# Recognition of Csl4 by a nanobody

The surface this nanobody covers on Csl4, an exosome complex component from Schizosaccharomyces pombe, combines hydrophobic side chains on strands with loops bearing nonpolar, acidic and basic groups.

Target: MNLVLPGQVVARGAPNGEGTVKRGDYIISTRTGIFDPEKNSVTYPRKVEETAVLPNVGSIVLARVSRINARQATVNISVVDDVCTKDEFQGVIHVQDIRATEKNKVKVQNSFRPGDIVRALVISLGDGSSYFLTTARNDLGVIFAQSSETGEQMFPVDYQHMQTKSGYTEMRKCAKPILDE

Starting binder: EVQLVESGGGLVQPGGSLRLSCAASGFTFNNDYAIHWVRRAPGKGEELVARLILLNGKTYYADSVKGRFTISADISKNTAYLQMNSLRVEDTAVYYCARGELGELFGYYVTDIDHWGQGTLVTVSS

A model of the two together, with the target as the first chain:
């Protein structure tokens, strides 16, 4: 069984179960957990824990982009240093923290889109409501995205473009995979 | 019943060493799990200190402890360890052993902690 994140589509055309909601024809997870396809449920193995590992400065996180504007992307953090969290934490990637170089050419809408999964580094505990994050490293940035036009998964073709198998291209700030020996 | 019991905490001077143990019962260390050490300092939240993925032996260490702490496990004794060297005052915390199920998400191994020990106190003070 594989883990799923909040906001992830896990099924279609069926009644939802515990830990999911139905939005139109889609069944969407409301929490991090294990998807049970027989019950269309997402359950959390730890029934008593409300808090897992918290983000700290220097943590590597996985987060889903919730919204963007010209100055920043807002994200929901669900994995901290490869440990799943029960609760989401809010993060912000300011436009100046998206890339290390050519910062004056960076546009948020060409870097992230709502629904993208981003690997980022915590650089500050923030302002009390949001952690401040950076993707200004080659191994940080978008690791999963679907085309807004076709719904197909996209694959990076360079550091700022992703492409579907059908050839449709969109801009993103892409993360290079870490090769782990 | 799954249980994790930490031991080996105590008072130590800066620069000293301690070895924490985490004895597990109610399950066997195997490839389905990772073992974590998490600490909680006074007035602070939980920090992941170290993790050992039993499947492949890969380790993680927080930047604050790299080069000073070493996580290990003895499968035959069903026990995990945290060797803590060159201790500093800021290492003062309650240290918890935690078990997590190993999963995969977007090509990355991740863990979902499902059981915690009661903790053992480490105090680093002159």
């Amino acid at each position: 069984m594989n883990l799923v994140l909040p906001g992830q589509v896990v099924a279609r055309g069926a009644p939802n179960g515990e830990g999911t909601v139905k939005r139109g024809d889609y069944i969407i997870s409301t929490r991090t957990g294990i998807f049970d396809p027989e019950k269309n449920s997402v359950t959390y193995p730890r029934k008593v824990e409300e808090t897992a590992v918290l983000p700290n400065v220097g943590s590597i996180v996985l987060a889903r982009v919730s919204r963007i504007n010209a100055r920043q992307a807002t994200v929901n953090i669900s994995v901290v240093d490869d440990v799943c969290t029960k609760d989401e934490f809010q993060g912000v990637i300011h436009v100046q923290d998206i890339r290390a170089t050519e910062k004056n050419k960076v546009k948020v809408q060409n870097s992230f889109r709502p629904g993208d999964i981003v690997r980022a580094l915590v650089i500050s505990l923030g302002d009390g409501s949001s952690y401040f994050l950076t993707t200004a490293r080659n191994d940080l940035g978008v690791i999963f995205a679907q085309s807004s036009e076709t719904g197909e998964q996209m694959f990076p073709v360079d550091y700022q473009h992703m492409q579907t198998k059908s050839g449709y291209t969109e801009m993103r700030k892409c993360a290079k995979p870490i090769l782990d020996e | 019943e799954v249980q994790l019991v930490e031991s080996g905490g105590g008072l130590v001077q800066p620069g000293g060493s301690l070895r924490l143990s985490c004895a597990a019962s109610g399950f066997t260390f195997n490839n389905d799990y990772a073992i974590h050490w998490v600490r909680r300092a006074p007035g602070k939240g939980e920090e992941l200190v170290a993790r050992l993925i039993l499947l492949n032996g890969k380790t993680y260490y927080a930047d604050s402890v790299k080069g000073r702490f070493t996580i290990s496990a003895d499968i035959s004794k069903n026990t995990a360890y945290l060797q803590m060297n060159s201790l500093r005052v800021e290492d003062t915390a309650v240290y918890y052993c935690a078990r997590g199920e190993l999963g995969e998400l977007f090509g990355y191994y991740v863990t979902d902690i499902d059981h915690w020990g009661q903790g053992t106190l480490v105090t680093v003070s002159s």

Numbering runs sequentially along each chain, not by an antibody scheme. All structures and effects are computed rather than measured, each effect reflecting how a model rates the predicted interface. Every variant is made from and compared with the incumbent, the best design so far, initially the starting binder.

## K58Y

The CDR2 substitution K58Y leaves computed binding about level. Tyrosine rests against target Asp180 as lysine does, so a positive charge here seems dispensable.

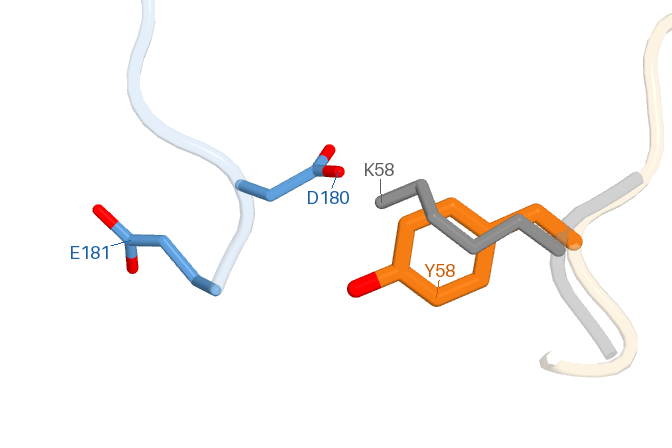
K58Y beside target Asp180 and Glu181, with the old side chain gray, the new one orange and target residues blue. The close-ups each come from a single predicted structure, whose polar contacts are dashed; a bond that most other predictions lack is treated as absent in the text.

## E101L and Y108L

Together, E101L and Y108L in CDR3 bring a large predicted loss. In the incumbent, Glu101 has no steady partner, while Tyr108 lies against target Arg119 and Ile143. The variant cannot be placed reliably, so its contacts offer no explanation.

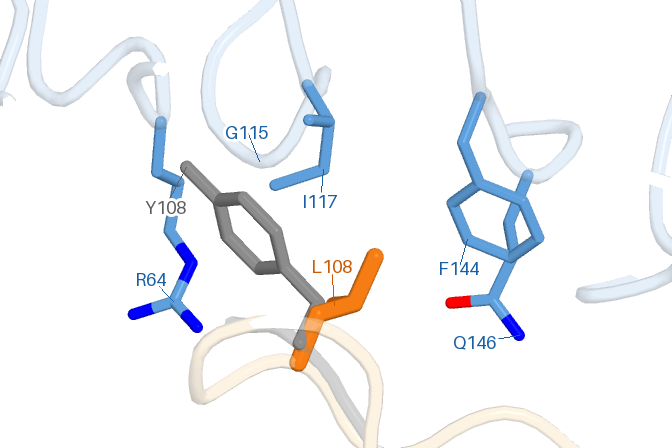
Y108L near target Arg64, Ile117 and Phe144, with the old binder superimposed on the new pose.

## D112L and I113W

The CDR3 pair D112L and I113W is predicted to destabilize the complex severely. Binder Asp112 originally meets target Pro45 and Cys84, and binder Ile113 meets target Val83. No dependable arrangement survives. Tryptophan may be too bulky, but neither substitution is isolated.

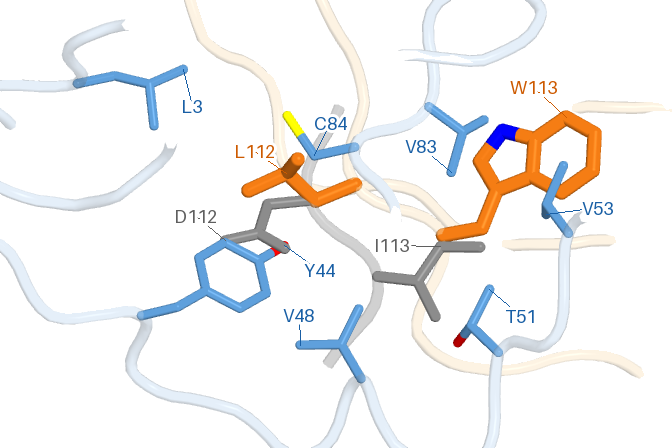
D112L and I113W among target residues including Tyr44, Val83 and Cys84.

## F106L

With F106L in CDR3, computed binding probably goes down. Phenylalanine spans a hydrophobic patch of target Leu5, Ile117, Ile143 and Phe144. Leucine retains all but Leu5, suggesting that the larger ring covers this patch better.

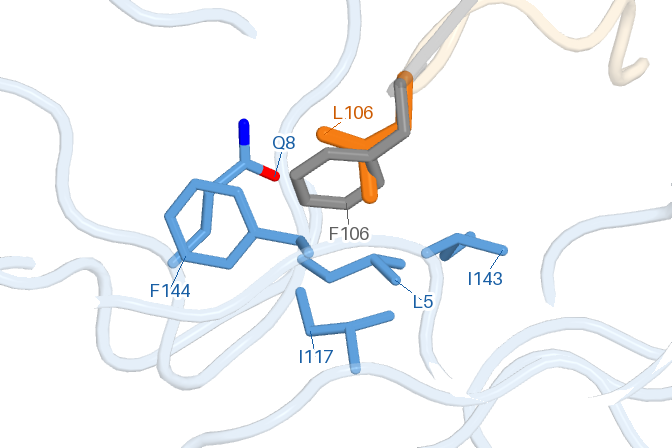
F106L with target Leu5, Ile117, Ile143 and Phe144.

## I53N and Y108L

Combining I53N in CDR2 with Y108L in CDR3 makes little predicted difference. Binder position 53 has no steady contact either way. Leucine gives up the tyrosine's contacts with target Arg119 and Ile143, but the binder shifts and its Asp112 gains a salt bridge to target Lys86, which may compensate.

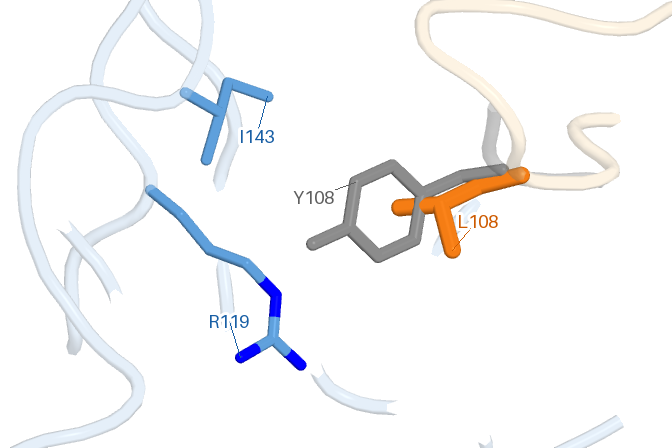
Y108L with target Arg119 and Ile143.

## I53N

Alone, I53N is predicted to bind about as tightly as the incumbent. Neither side chain engages the target. Comparison with the preceding variant implies that binder Tyr108 is replaceable, at least alongside Asn53.

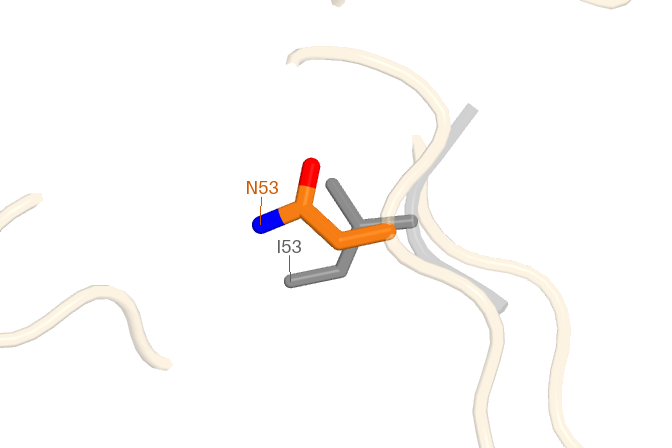
I53N, with no target residue near enough to draw.

## R51N and D114N

Computed binding falls steeply with R51N in CDR2 and D114N in CDR3. Binder Arg51 ordinarily forms a salt bridge with target Asp82 and a hydrogen bond to the backbone of target Asp81, while binder Asp114 touches target Arg46. The variant's placement is uncertain, and either substitution could be responsible.

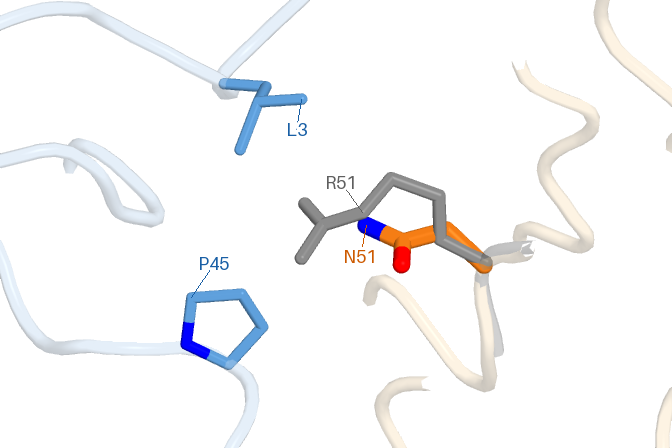
R51N near target Leu3 and Pro45, with the old binder overlaid on the new pose.

## R51Y

R51Y by itself produces a large predicted loss. Tyrosine cannot reproduce arginine's charge pairing with target Asp82, and the model finds no convincing binding mode. This isolates binder Arg51 as important, probably as an anchor on the acidic loop.

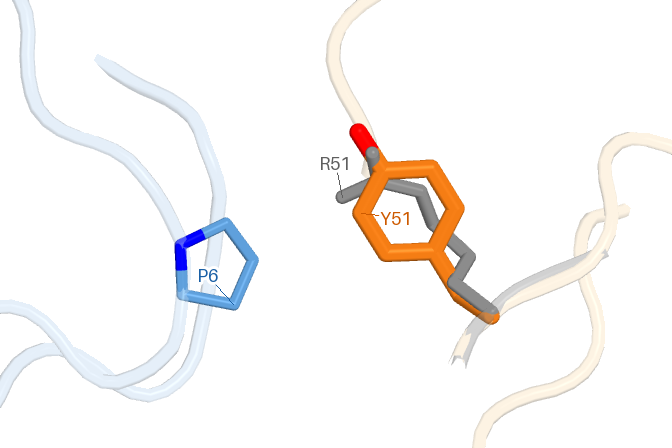
R51Y near target Pro6, with the old binder fitted to the new pose.

## D112F

The CDR3 substitution D112F has essentially no effect on computed binding. The ring keeps aspartate's contacts with target Pro45 and Cys84 and also reaches Leu3, Thr32, Gly33 and Tyr44. Meanwhile binder Phe106 loses target Ile117, so the added burial may be offset elsewhere.

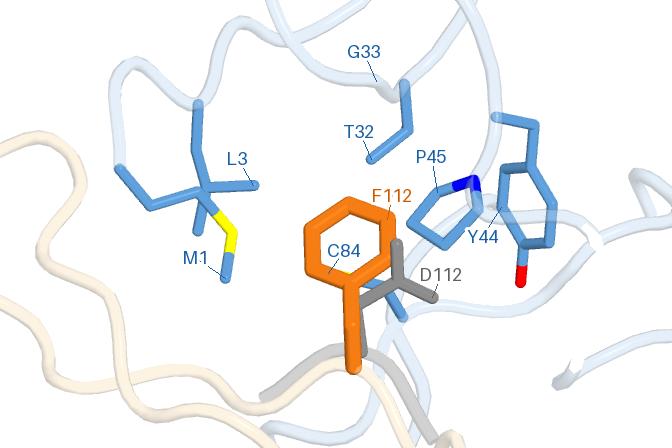
D112F amid target residues including Leu3, Tyr44, Pro45 and Cys84.

## D114Y

D114Y, also in CDR3, yields neither a clear predicted gain nor a loss. The side chain exchanges target Arg46 for Pro45 and Val48, and binder Glu46 loses its backbone hydrogen bond with target Leu54. An acid at binder position 114 appears optional.

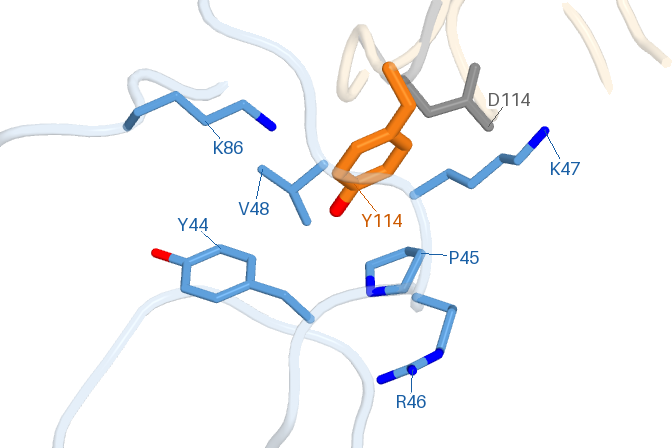
D114Y with target Pro45, Arg46, Val48 and their neighbors.

## R51D and Y108S

A variant carrying R51D in CDR2 and Y108S in CDR3 is predicted to bind far more weakly. It has no trustworthy placement. Aspartate would plausibly repel target Asp81 and Asp82, the arginine's partners, although removing the tyrosine ring from target Arg119 and Ile143 may contribute.

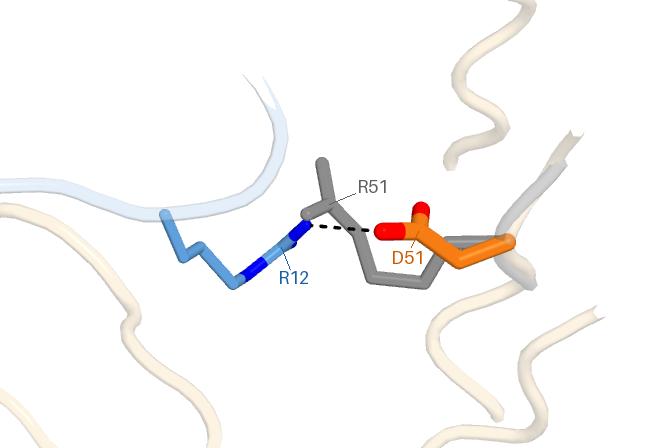
R51D near target Arg12, with the old binder superimposed on the new pose.

## L105F

Computed binding holds roughly steady with L105F in CDR3. Leucine contacts target Leu5, whereas phenylalanine, in a shifted pose, finds target Leu62 and Val79. One hydrophobic contact apparently substitutes for another. The starting binder remains the incumbent.

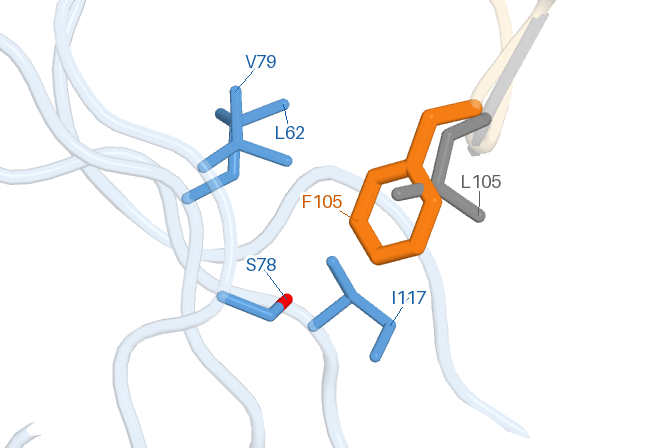
L105F near target Leu62 and Val79, with the old binder overlaid on the new pose.

## G103K

G103K in CDR3 is predicted to stabilize the complex, and this variant becomes the incumbent. Glycine only grazes target Leu3 and lysine has no steady partner, so local contacts do not explain the gain. The effect may be indirect: the binder shifts, its framework Glu46 trades the backbone bond to target Leu54 for a salt bridge with target Arg46, and its Val94 meets target Tyr44.

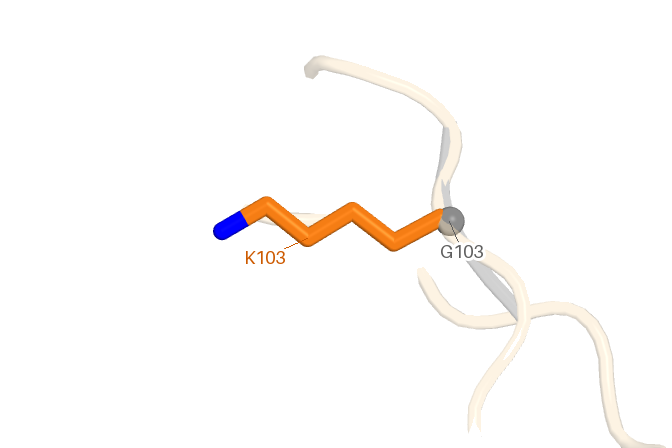
G103K, with the old binder fitted to the new pose and no target residue near enough to draw.

## R51K and Y108E

Adding R51K in CDR2 and Y108E in CDR3 lowers computed binding. Lysine preserves the hydrogen bond to the backbone of target Asp81 but not the salt bridge with Asp82. Glutamate gains a salt bridge to target Arg119 as the pose shifts. Arginine's forked head may suit the acidic loop better than a single amine, though the paired change leaves this unproven.

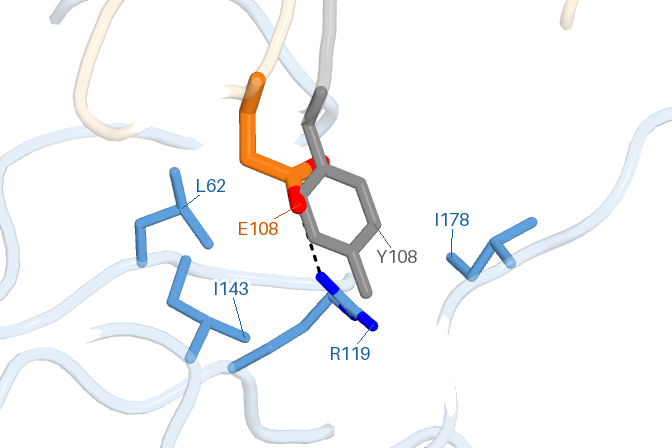
Y108E with target Leu62, Arg119, Ile143 and Ile178.

## D112V

D112V in CDR3 gives a slight predicted gain and is carried forward with G103K. The incumbent's aspartate touches only target Cys84, while valine adds Leu3 and Pro45. A compact nonpolar group seems suited to these surroundings. The pose also moves, restoring the backbone bond between binder Glu46 and target Leu54.

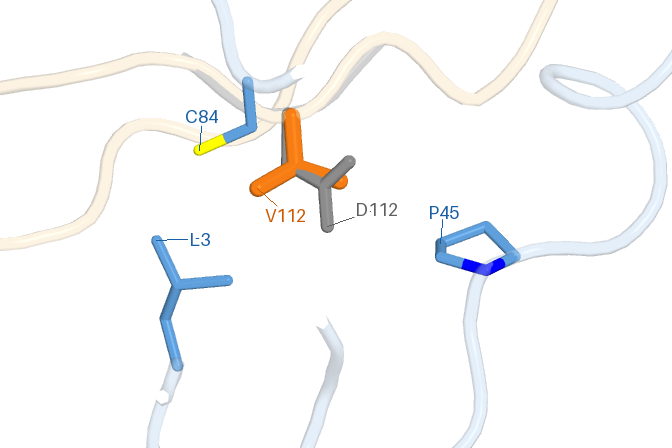
D112V near target Leu3, Pro45 and Cys84, with the old binder superimposed on the new pose.

## E101L and Y108L with Lys103 and Val112

On this incumbent, E101L and Y108L raise computed binding slightly, and both are retained. Binder Leu101 brushes target Pro45, where glutamate had no steady contact. Position 108 leaves target Arg119 and Ile143 for Leu62, and binder Val110 gains target Val79. Added nonpolar contact may help, but neither leucine can be credited alone. The same pair causes a large predicted loss in the starting binder, so its effect depends on the surrounding loop.

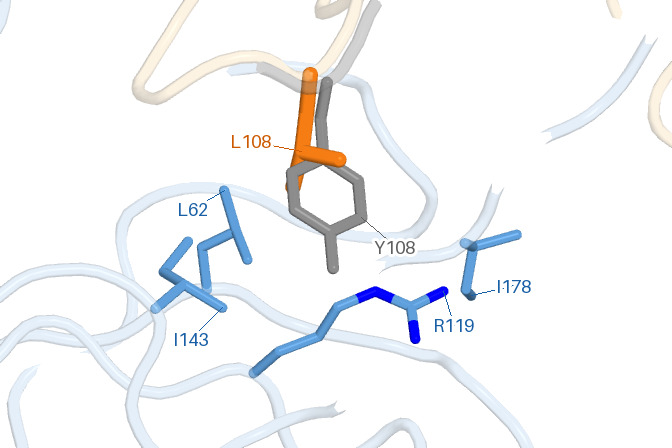
Y108L with target Leu62, Arg119, Ile143 and Ile178.

## D114R

The CDR3 substitution D114R is predicted to destabilize the complex greatly. Arginine keeps aspartate's contact with target Pro45 but also lies against target Arg46, and binder Val110 and Val112 lose hydrophobic contacts. Since tyrosine is tolerated here in the starting binder, like-charge repulsion is a likelier cause than size.

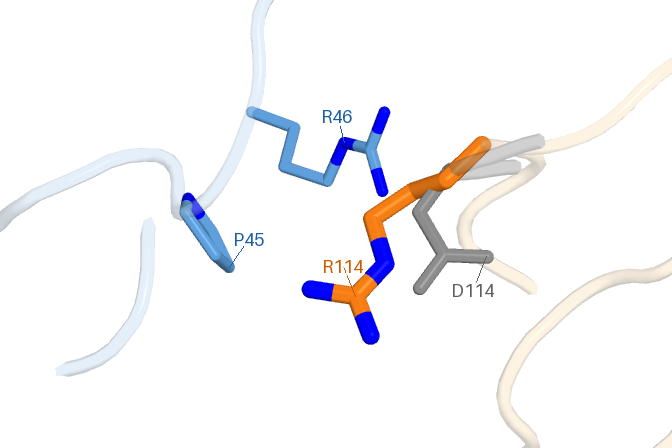
D114R with target Pro45 and Arg46.

## V112F

With V112F in CDR3, the nanobody is predicted to bind more weakly. The incumbent's valine nestles against target Leu3, Tyr44 and Pro45, whereas phenylalanine meets only Cys84. In the shifted pose, binder Lys103 loses target Ile34, and binder Leu105 loses target Leu3 and Leu5. The ring matches aspartate in the starting binder, yet apparently fits this loop less well than valine.

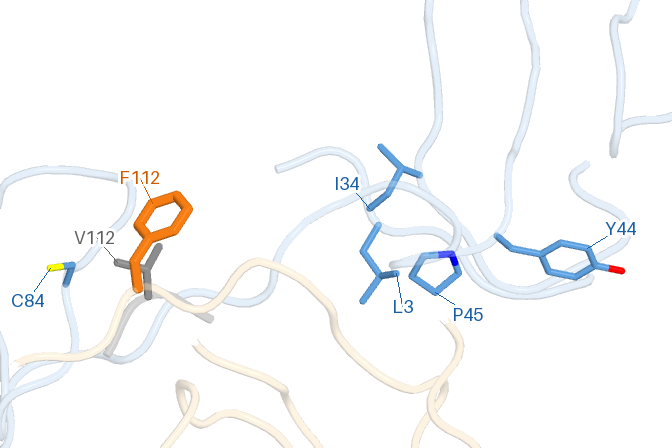
V112F with target Leu3, Ile34, Tyr44, Pro45 and Cys84.

## The resulting design

The best design carries E101L, G103K, Y108L and D112V, all in CDR3. It is predicted to bind far more tightly than the starting binder, through a confidently modelled interface.

Final binder: EVQLVESGGGLVQPGGSLRLSCAASGFTFNNDYAIHWVRRAPGKGEELVARLILLNGKTYYADSVKGRFTISADISKNTAYLQMNSLRVEDTAVYYCARGLLKELFGLYVTVIDHWGQGTLVTVSS

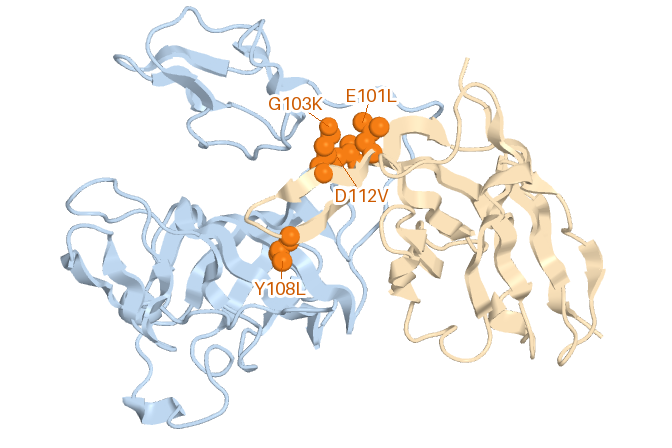
The final complex, with the target pale blue, the binder pale orange and the substituted side chains as orange spheres.

## What Csl4 wants from a binder

The predictions favor a polar anchor beside a broad hydrophobic contact. The anchor is binder Arg51, which engages target Asp81 and Asp82, supported by a hydrogen bond from binder Tyr60 to Asp81. Backbone hydrogen bonds join binder Thr111 to target Asp82 and Cys84, and binder Glu46 to target Leu54.

CDR3 supplies most of the nonpolar surface. An aromatic ring is probably preferred at binder position 106, against target Leu5, Ile117 and Phe144, and compact valine at 112, against target Leu3, Tyr44 and Pro45. Lysine is favored over glycine at binder position 103, which in the final design meets target Leu3 and Ile34. Binder positions 53, 58 and 105 tolerate the alternatives tried, while leucines at 101 and 108 help only in the altered loop.

The predictions argue against replacing binder Arg51, placing a positive charge at 114 beside target Arg46, enlarging binder Val112 to phenylalanine, or combining D112L with I113W.